The starting design was an antibody Fv directed at ferrochelatase from Bacillales. All effects on binding described here, like the structures behind them, were computed and not measured in a laboratory.

Target sequence, possibly a single domain: MRGIVLLNPNYKIGDLHTNESFAIQKIVTDKYMEEKNISPVILNPYQIHLYYTIPHELLFNLQNRKTDQIDCLVLHSPETIERFIYIYPEKWLELCGYFKEIISVATQTPVRKYEAN

Starting design: VH: EVQLVQSGAEVKKPGASVKVSCKASGYNIRVWVMHWVRQAPGQGLEWIGGILGNNLLKKYRQKFQGRVTMTADTSTSTVYMELSSLRSEDTAVYYCARLQSRTIGGKTYYFIGVWGQGTLVTVSS VL: DVQVTQSPSSLSASVGDRVTITCRSSQSLLAEEGNNLLSWYLHKPGKAPQLLIYEASNRASGVPDRFSGSGSGTDFTLTISSLQPEDFATYYCMQRSHLPLTFGQGTKVEIK

Backbone model:
């Protein structure tokens, strides 16, 4: 099973500072990847991190590579990507098309799988 | 042609709830954000919140948090906005509106250009 | 929340006048792709808001070219080059660069 982790360094969990919230996002998603035995996909061979933080950059990298559909996109919660969804809905649709499912590991509401059919 | 058709006017007493429907025609609401906006008499336009049509993501303005619920039924292409614990200051015309796109010269633009006809909700004792 | 403030709140004008309405945002409306997500709407009693300008300067389909928008960052302007009888209405700016979406207070354009 292959996946990509997308984190949001500007998202605040509750009243926490953004740096603390980012660390929590990383810990929670890393634990999920390990527990589910999900291998991270690396689109740029010079990547230092095994995650993405910029949805536009992730989409650009996906568009420029010949990749099979990836099994999952892993998020902390849907709120971490809400700006991208509301401001760039057609880009969100295209991004979702590169994945079999969208997973949110920790959320204020239950996560539903996003199916492209 | 894209159209948004809303349910009819409602008269409610304080403390009641109202549920306004917005039926979309001409496309799949699963992939688009539907917005709700209201205008009270003598006031400006006020954003209430928005919903992605498959119920994936809902965002409400803080003043409505706890009183508003937005839902979508993709089988009927209909979005609902329910406002509970109504007060006289909730008297307003309620609009649904959706985000559109247009591609011009290879660049895609996004805008809120399709609006429902509006639903008058009157809250009186 | 990002506030957008319109000026003036109202104005009186005659047919043929040039009308200028300003919108100032408490934060930059410049988005990730270098665009400003500021729209202008015309609103008449009993009708839905009508989009005039999107992304600061682009006219919506069917909008006459007497309407123009300009500005960037925090300061934006709607100009009506020659006011027509059907242009007496309330005008709103709306920002979409930040959640929640916010509207200006409105500018009522009345016949003199």
């Amino acid at each position: 099973m292959r996946g990509i982790v997308l984190l949001n360094p500007n998202y605040k969990i509750g009243d926490l500072h953004t740096n603390e919230s980012f660390a929590i996002q990383k810990i929670v998603t890393d634990k999920y990847m390990e527990e589910k035995n999900i291998s991270p996909v690396i689109l740029n061979p010079y990547q230092i991190h095994l995650y993405y933080t910029i949805p536009h950059e992730l989409l650009f990298n996906l568009q420029n590579r010949k990749t099979d559909q990836i099994d999952c996109l892993v998020l902390h919660s849907p709120e971490t990507i809400e700006r991208f969804i509301y401001i760039y809905p057609e880009k969100w649709l295209e991004l979702c098309g590169y994945f079999k499912e969208i997973i949110s590991v920790a959320t204020q509401t239950p996560v539903r799988k996003y199916e492209a059919n | 042609e894209v159209q948004l058709v809303q349910s009819g006017a409602e008269v409610k007493k304080p403390g009641a709830s109202v549920k306004v429907s917005c039926k979309a025609s001409g496309y799949n609401i699963r992939v688009w954000v539907m917005h709700w906006v209201r205008q009270a008499p003598g006031q400006g336009l006020e954003w209430i919140g928005g919903i992605l049509g498959n119920n994936l993501l809902k965002k409400y303005r803080q003043k409505f948090q706890g009183r508003v619920t937005m839902t979508a039924d993709t089988s009927t292409s209909t979005v609902y906005m329910e406002l509970s614990s109504l007060r006289s200051e909730d008297t307003a015309v309620y609009y649904c509106a959706r985000l559109q796109s247009r591609t011009i010269g290879g660049k895609t633009y996004y805008f809120i250009g399709v609006w429902g006809q509006g639903t008058l909700v009157t809250v009186s004792s | 929340d990002v506030q957008v403030t319109q000026s003036p709140s109202s104005l009186s004008a005659s047919v043929g006048d040039r009308v200028t309405i300003t919108c100032r945002s408490s934060q930059s409306l410049l988005a990730e792709e270098g665009n400003n997500l500021l729209s202008w709407y015309l609103h008449k009693p009993g009708k839905a808001p009508q989009l005039l300008i999107y992304e600061a300067s682009n006219r919506a389909s069917g909008v006459p070219d007497r309407f123009s928008g300009s500005g960037s960052g925090t300061d934006f302007t709607l100009t009506i080059s020659s006011l027509q009888p059907e242009d007496f209405a309330t005008y709103y700016c709306m920002q979409r660069s930040h959640l929640p979406l916010t509207f200006g207070q409105g500018t009522k354009v009345e016949i003199k």

Residues were numbered sequentially along each chain, not by an antibody scheme. The Fv sat mainly over the largely helical target stretch from E82 to L93. Heavy-chain V33, H35, G50, L57 and K59 and light-chain L99 surrounded target Y86, while CDR-H1 and CDR-H3 covered target P89 and E90. Salt bridges joined heavy-chain K59 to target E82, light-chain E32 to target R83, and light-chain E33 to target K91. This design was the first baseline, the running best on which each trial was built.

## Trial 1

Heavy-chain K59G and L99V together were predicted to weaken binding. In the baseline, K59 paired with target E82 and lay against Y86, while L99 touched target P89. The variant could not be placed reliably, but losing the salt bridge and shortening a hydrophobic side chain were both plausible costs.

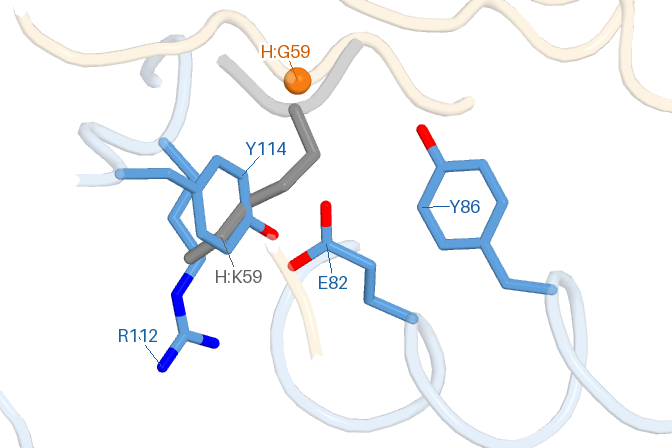
Heavy-chain K59G, with the old residue in gray, the new one in orange, and target E82, Y86, R112 and Y114 in blue. Throughout, dashed lines are the polar contacts of just the one model drawn; the text follows the consensus of the predictions, so the two can differ.

## Trial 2

The predicted effect of heavy-chain L99E with light-chain E33L was negative. The first put a charge where leucine had met nonpolar target P89, and the second removed the acid paired with target K91. Either could have contributed, but the modelled pose was too uncertain to show new contacts.

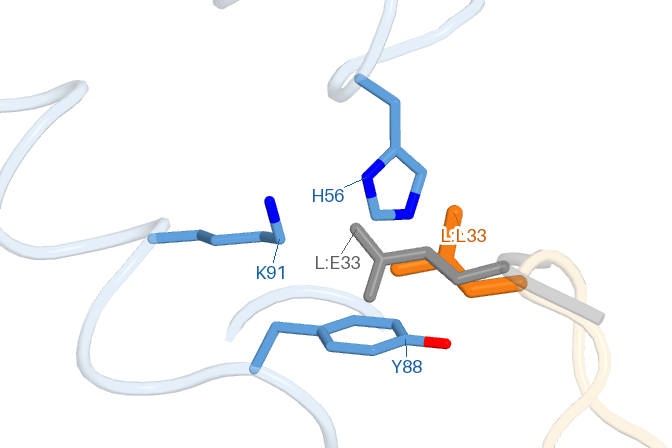
Light-chain E33L with target H56, Y88 and K91.

## Trial 3

Light-chain A31W and L99V were predicted to diminish binding sharply. A31 had only grazed target R83 and Y88, and L99 had rested on target E82 and Y86. No dependable pose emerged. Tryptophan may have been too bulky, or valine too short to preserve the packing.

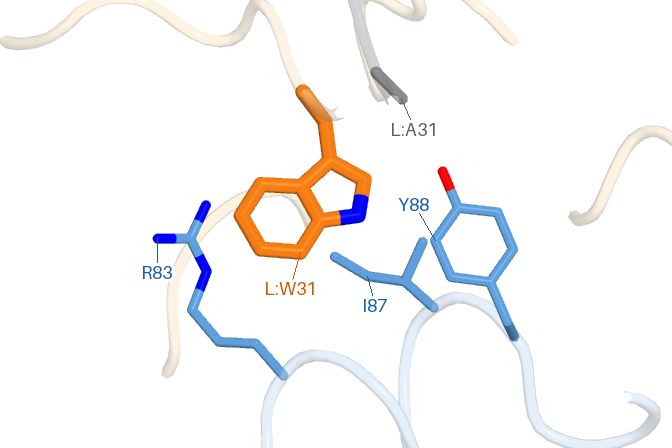
Light-chain A31W with target R83, I87 and Y88.

## Trial 4

Heavy-chain L57K with light-chain S97Q ranked far lower than the baseline. L57 had lain across target P78, E82, I85 and Y86, and the backbone of S97 had hydrogen-bonded to target R83. The longer side chains may have fitted poorly, but without a trustworthy pose the cause remained open.

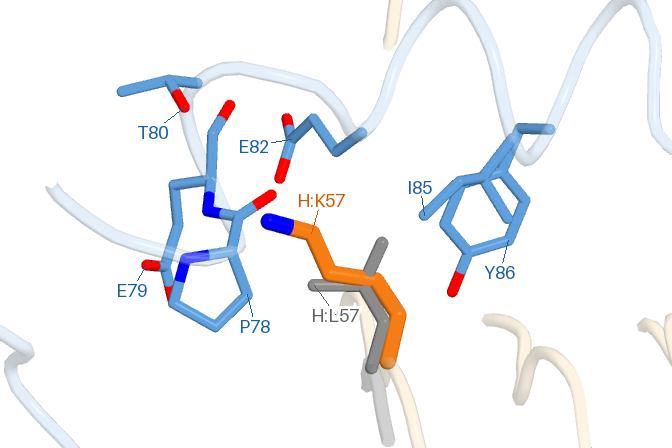
Heavy-chain L57K laid onto the earlier design's pose, with target P78, E82, I85 and Y86.

## Trial 5

Heavy-chain L57I and light-chain L30V were predicted to be harmless but offered no gain, and were not kept. Of the leucine's contacts, I57 retained only target E82, while light-chain position 30 had no stable contact before or after. Heavy-chain W32 left target P89 and E90 as heavy-chain V31 reached P89. The broad packing of L57 thus appeared dispensable.

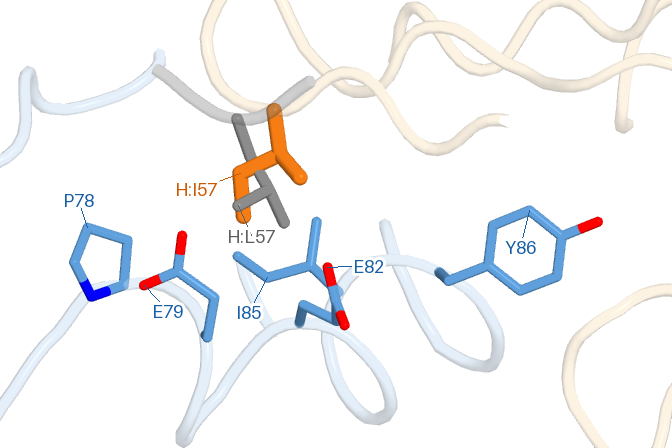
Heavy-chain L57I with target P78, E79, E82, I85 and Y86.

## Trial 6

Combining heavy-chain V33E with light-chain L99A was predicted to be harmful. Both original residues had touched target Y86, and L99 also met target E82. The new contacts could not be established, but adding a charge and removing hydrophobic bulk probably made the pocket less suitable for the tyrosine ring.

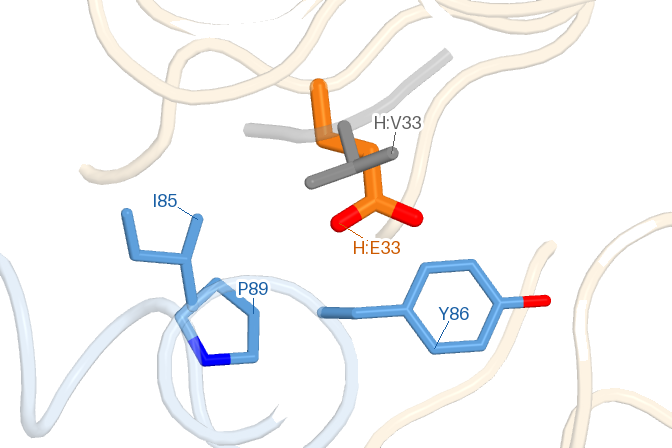
Heavy-chain V33E with target I85, Y86 and P89.

## Trial 7

Heavy-chain H35L with light-chain A31M ranked lower. H35 had lain against target Y86, and A31 had sat at the margin of target R83 and Y88. The variant's placement was uncertain, leaving a reshaped tyrosine pocket and crowding by methionine as possible explanations.

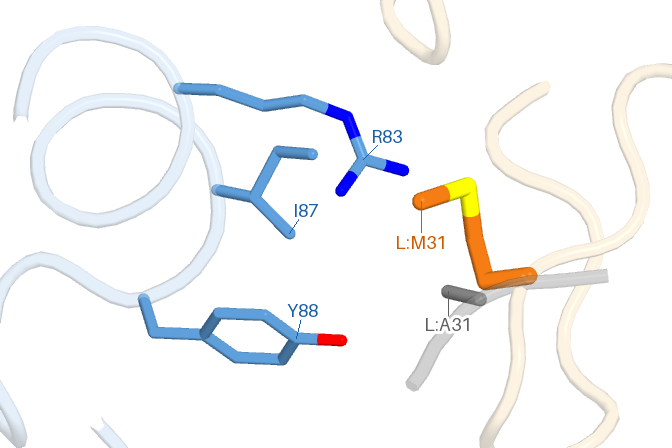
Light-chain A31M with target R83, I87 and Y88.

## Trial 8

Heavy-chain N55F and light-chain S97N were predicted to strengthen binding, and both entered the baseline. Where N55 had scarcely reached target R112, F55 packed against R112 and Y114. N97 kept the backbone hydrogen bond to target R83 and also bonded to it through its side chain. Heavy-chain V31 replaced W32 on target P89 and E90. The broad aromatic face and the amide acceptor beside an arginine could each have helped, but their contributions were not separated.

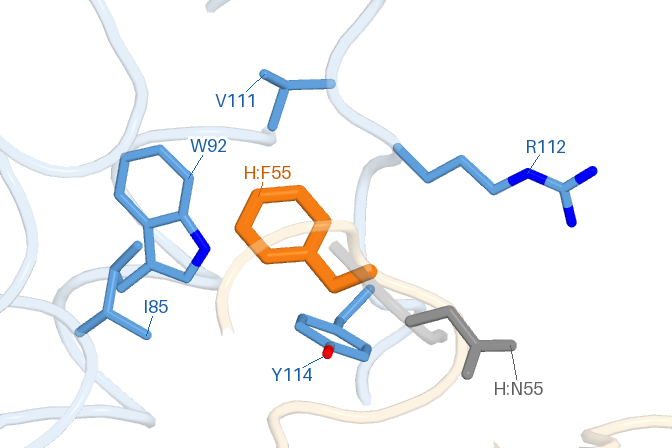
Heavy-chain N55F with target I85, W92, V111, R112 and Y114.

## Trial 9

Against the new baseline, heavy-chain N54E and L56Q had a negative predicted effect. E54 lost the asparagine's marginal contact with target R112 and Y114, and position 56 engaged the target steadily in neither form. Light-chain E33 came off target Y88, although heavy-chain F55 gained target W92. These mixed shifts did not clearly explain the result.

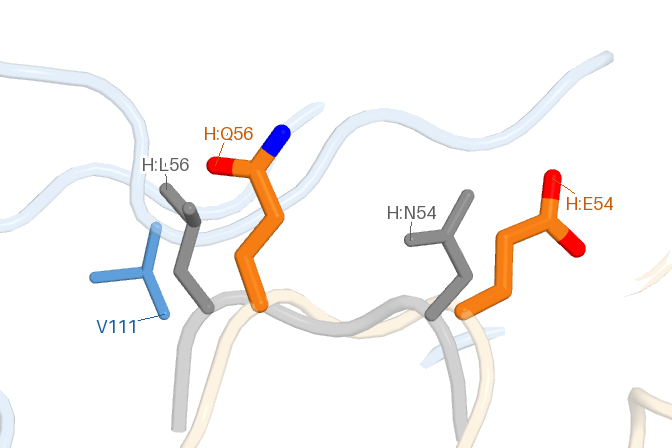
Heavy-chain L56Q and N54E with target V111, the old binder laid onto the new pose.

## Trial 10

Heavy-chain N54G with light-chain R96D was predicted to weaken binding greatly. N54 had been peripheral, whereas R96 had hydrogen-bonded to the backbone of target I87. Aspartate is shorter than arginine and cannot replace it as a donor, which suggested a cause. However, no reliable pose was obtained, and glycine may also have loosened CDR-H2.

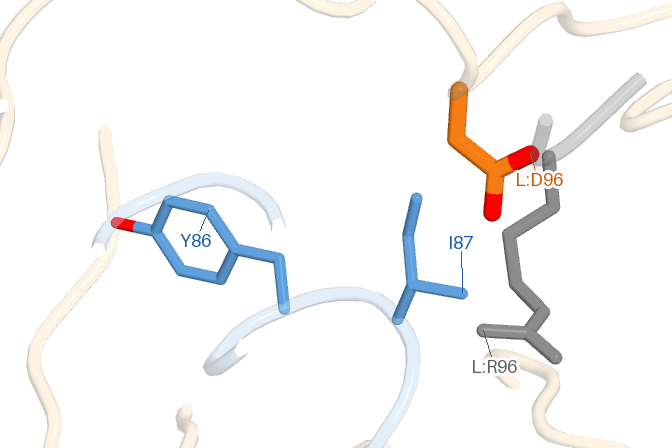
Light-chain R96D with target Y86 and I87.

## Trial 11

The variant carrying heavy-chain G53V and light-chain E32D ranked lower. D32 kept the salt bridge to target R83 but hydrogen-bonded to target H56 instead of Y88. V53 lost the glycine's faint contact with target Y114, and heavy-chain F55 also left that residue as heavy-chain V31 reached it. The shorter acid or a disturbed CDR-H2 may have been responsible.

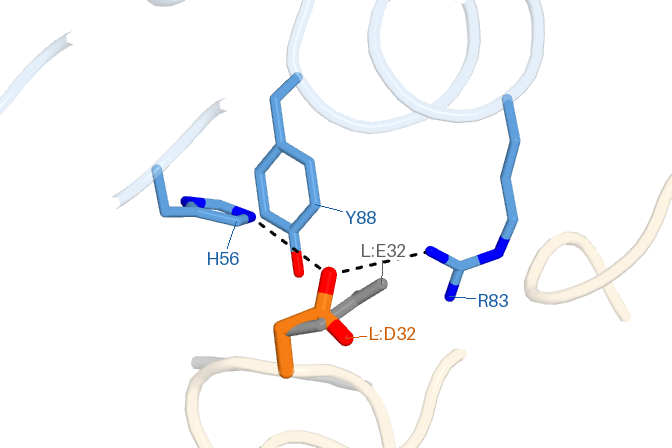
Light-chain E32D with target H56, R83 and Y88.

## Trial 12

Heavy-chain F55I and L57D left predicted binding about unchanged, so the baseline stood. I55 held target Y114 but not R112. D57 stayed on target Y86, lost P78 and brought its negative charge close to that of E82. New hydrogen bonds from the backbones of heavy-chain D57 and K58 to target Y86 may have offset the repulsion.

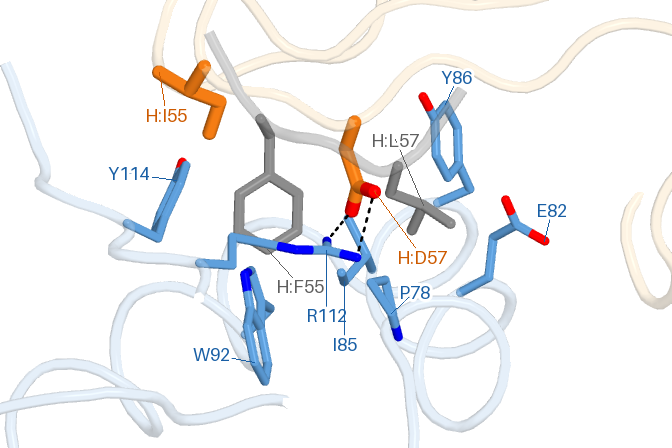
Heavy-chain L57D and F55I with target P78, E82, Y86, R112 and Y114.

## Trial 13

Heavy-chain V31D and light-chain L101F were predicted to boost binding substantially, and both were carried forward. L101 had made no lasting contact, but the larger F101 reached target I87. Heavy-chain position 31 moved from target P89 and E90 to L93, and heavy-chain W32 settled against P89, E90 and L93. Heavy-chain F55 lost target Y114.

Better hydrophobic coverage of target I87 and L93 was a plausible explanation, although neither substitution was tested alone. The return of W32 to target P89 and E90 was probably insufficient, since it also occurred in trials 9 and 11.

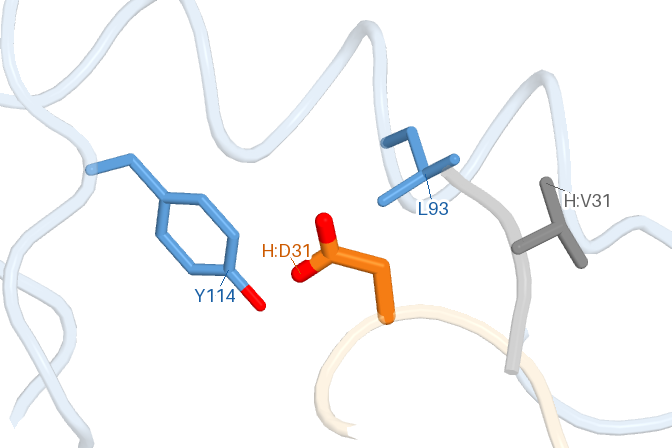
Heavy-chain V31D with target L93 and Y114, the old binder laid onto the new pose.

## Trial 14

Light-chain E32D and E33L were predicted to diminish binding relative to the updated baseline. D32 again kept target R83 while trading the hydrogen bond with Y88 for one with H56. L33 still lay against target H56 and Y88 but could not pair with K91. Heavy-chain Y110 also lost its hydrogen bond to the backbone of target E90. The cost therefore seemed to lie in polar interactions.

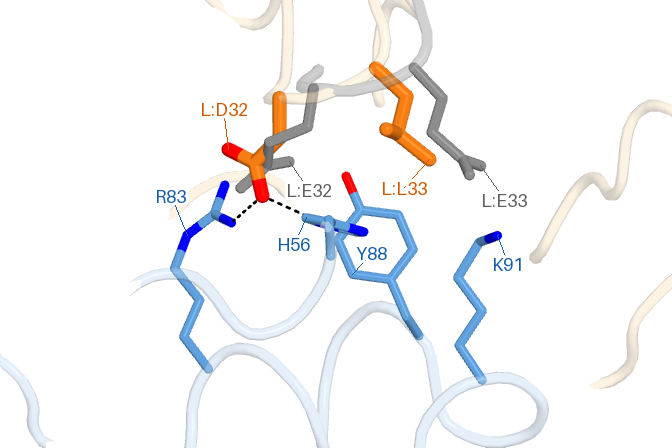
Light-chain E32D and E33L with target H56, R83, Y88 and K91.

## Trial 15

For light-chain E33L with R96I, the predicted effect was negative. The salt bridge to target K91 disappeared, and I96 merely brushed target I87, unable to bond to its backbone. Heavy-chain S101 and Y110 lost their existing hydrogen bonds to target E90. New contacts, including a bond from Y110 to the E90 side chain, apparently did not compensate.

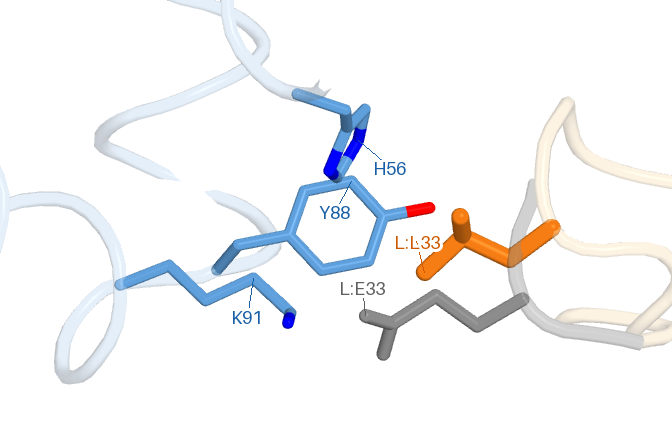
Light-chain E33L with target H56, Y88 and K91.

## Trial 16

Light-chain E33L with N35E ranked about level with the baseline and was not adopted. L33 again gave up target K91, but E35 packed against and hydrogen-bonded to target Y88, where asparagine had made no consistent contact. Light-chain F101 gained target Y86, while heavy-chain L57 and K59 lost interactions with it. The added hold on target Y88 may have balanced the losses.

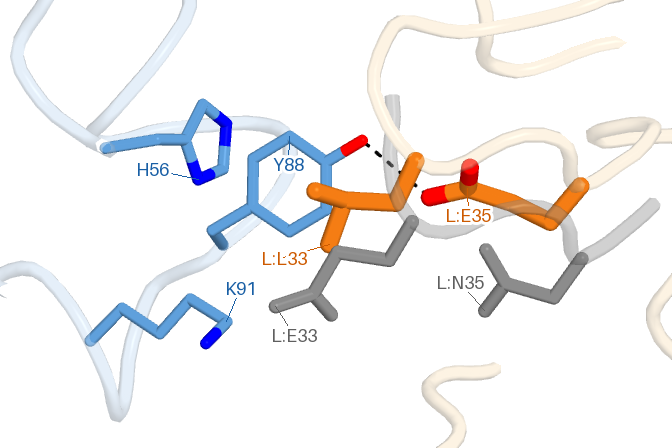
Light-chain E33L and N35E with target H56, Y88 and K91.

## Trial 17

Heavy-chain T108A with light-chain E32R was predicted to be harmful. A108 lost only a slight contact with target E90, though heavy-chain Y110 also lost its bond to that residue's backbone. R32 remained on target H56 but gave up both the R83 salt bridge and the Y88 contacts. Reversing the charge beside a target arginine seemed the likelier cause, but was not isolated.

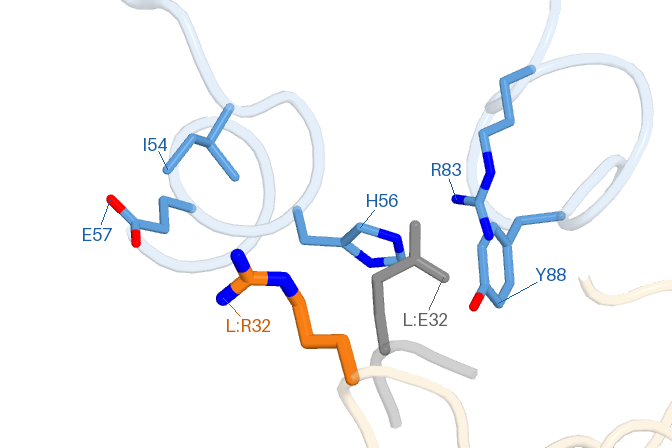
Light-chain E32R with target I54, H56, E57, R83 and Y88.

## Final design

The best design came from trial 13 and carried heavy-chain V31D and N55F with light-chain S97N and L101F. It ranked far higher than the start, and its interface was predicted with confidence. In that model, heavy-chain F55 lay against target P78, W92, I102 and V111, a more hydrophobic setting than it first occupied.

Final sequence: VH: EVQLVQSGAEVKKPGASVKVSCKASGYNIRDWVMHWVRQAPGQGLEWIGGILGNFLLKKYRQKFQGRVTMTADTSTSTVYMELSSLRSEDTAVYYCARLQSRTIGGKTYYFIGVWGQGTLVTVSS VL: DVQVTQSPSSLSASVGDRVTITCRSSQSLLAEEGNNLLSWYLHKPGKAPQLLIYEASNRASGVPDRFSGSGSGTDFTLTISSLQPEDFATYYCMQRNHLPFTFGQGTKVEIK

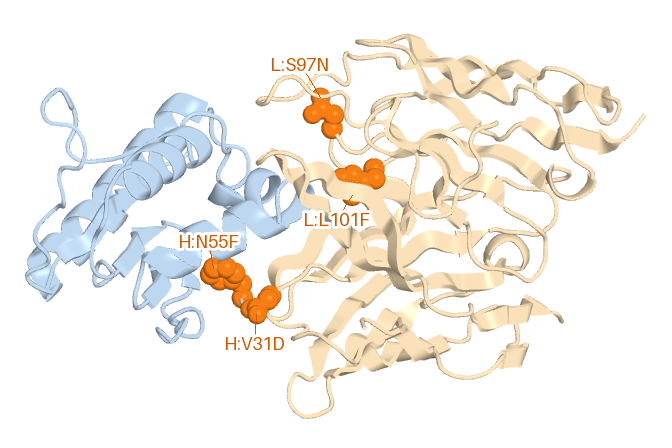
The whole final complex, with the target in pale blue, the binder in pale orange and the side chains that differ from the start as orange spheres.

## What the predictions favored

Because substitutions came in pairs, preferences at single positions were inferences. At the center, the predictions favored keeping target Y86 enclosed by heavy-chain V33 and H35 and light-chain L99. Around it, they favored aromatic side chains on nonpolar surfaces: light-chain F101 on target I87, heavy-chain W32 and Y110 around target P89, and heavy-chain F55 near target W92. Heavy-chain D31 accompanied W32 on target L93.

The favored polar partners were light-chain E32 and N97 for target R83, heavy-chain K59 for target E82, and a long donor, light-chain R96, for the backbone of target I87. Light-chain E33 suited target K91, and its replacement was tolerated only alongside light-chain N35E. Heavy-chain position 57 was more permissive, accepting isoleucine or aspartate in the pairs tested.

The predictions argued against acids at the packing positions heavy-chain 33 and 99, smaller side chains at light-chain 99, and bulk at light-chain 31. They also disfavored shortening light-chain E32 or reversing its charge, and removing the basic side chains of heavy-chain K59 or light-chain R96.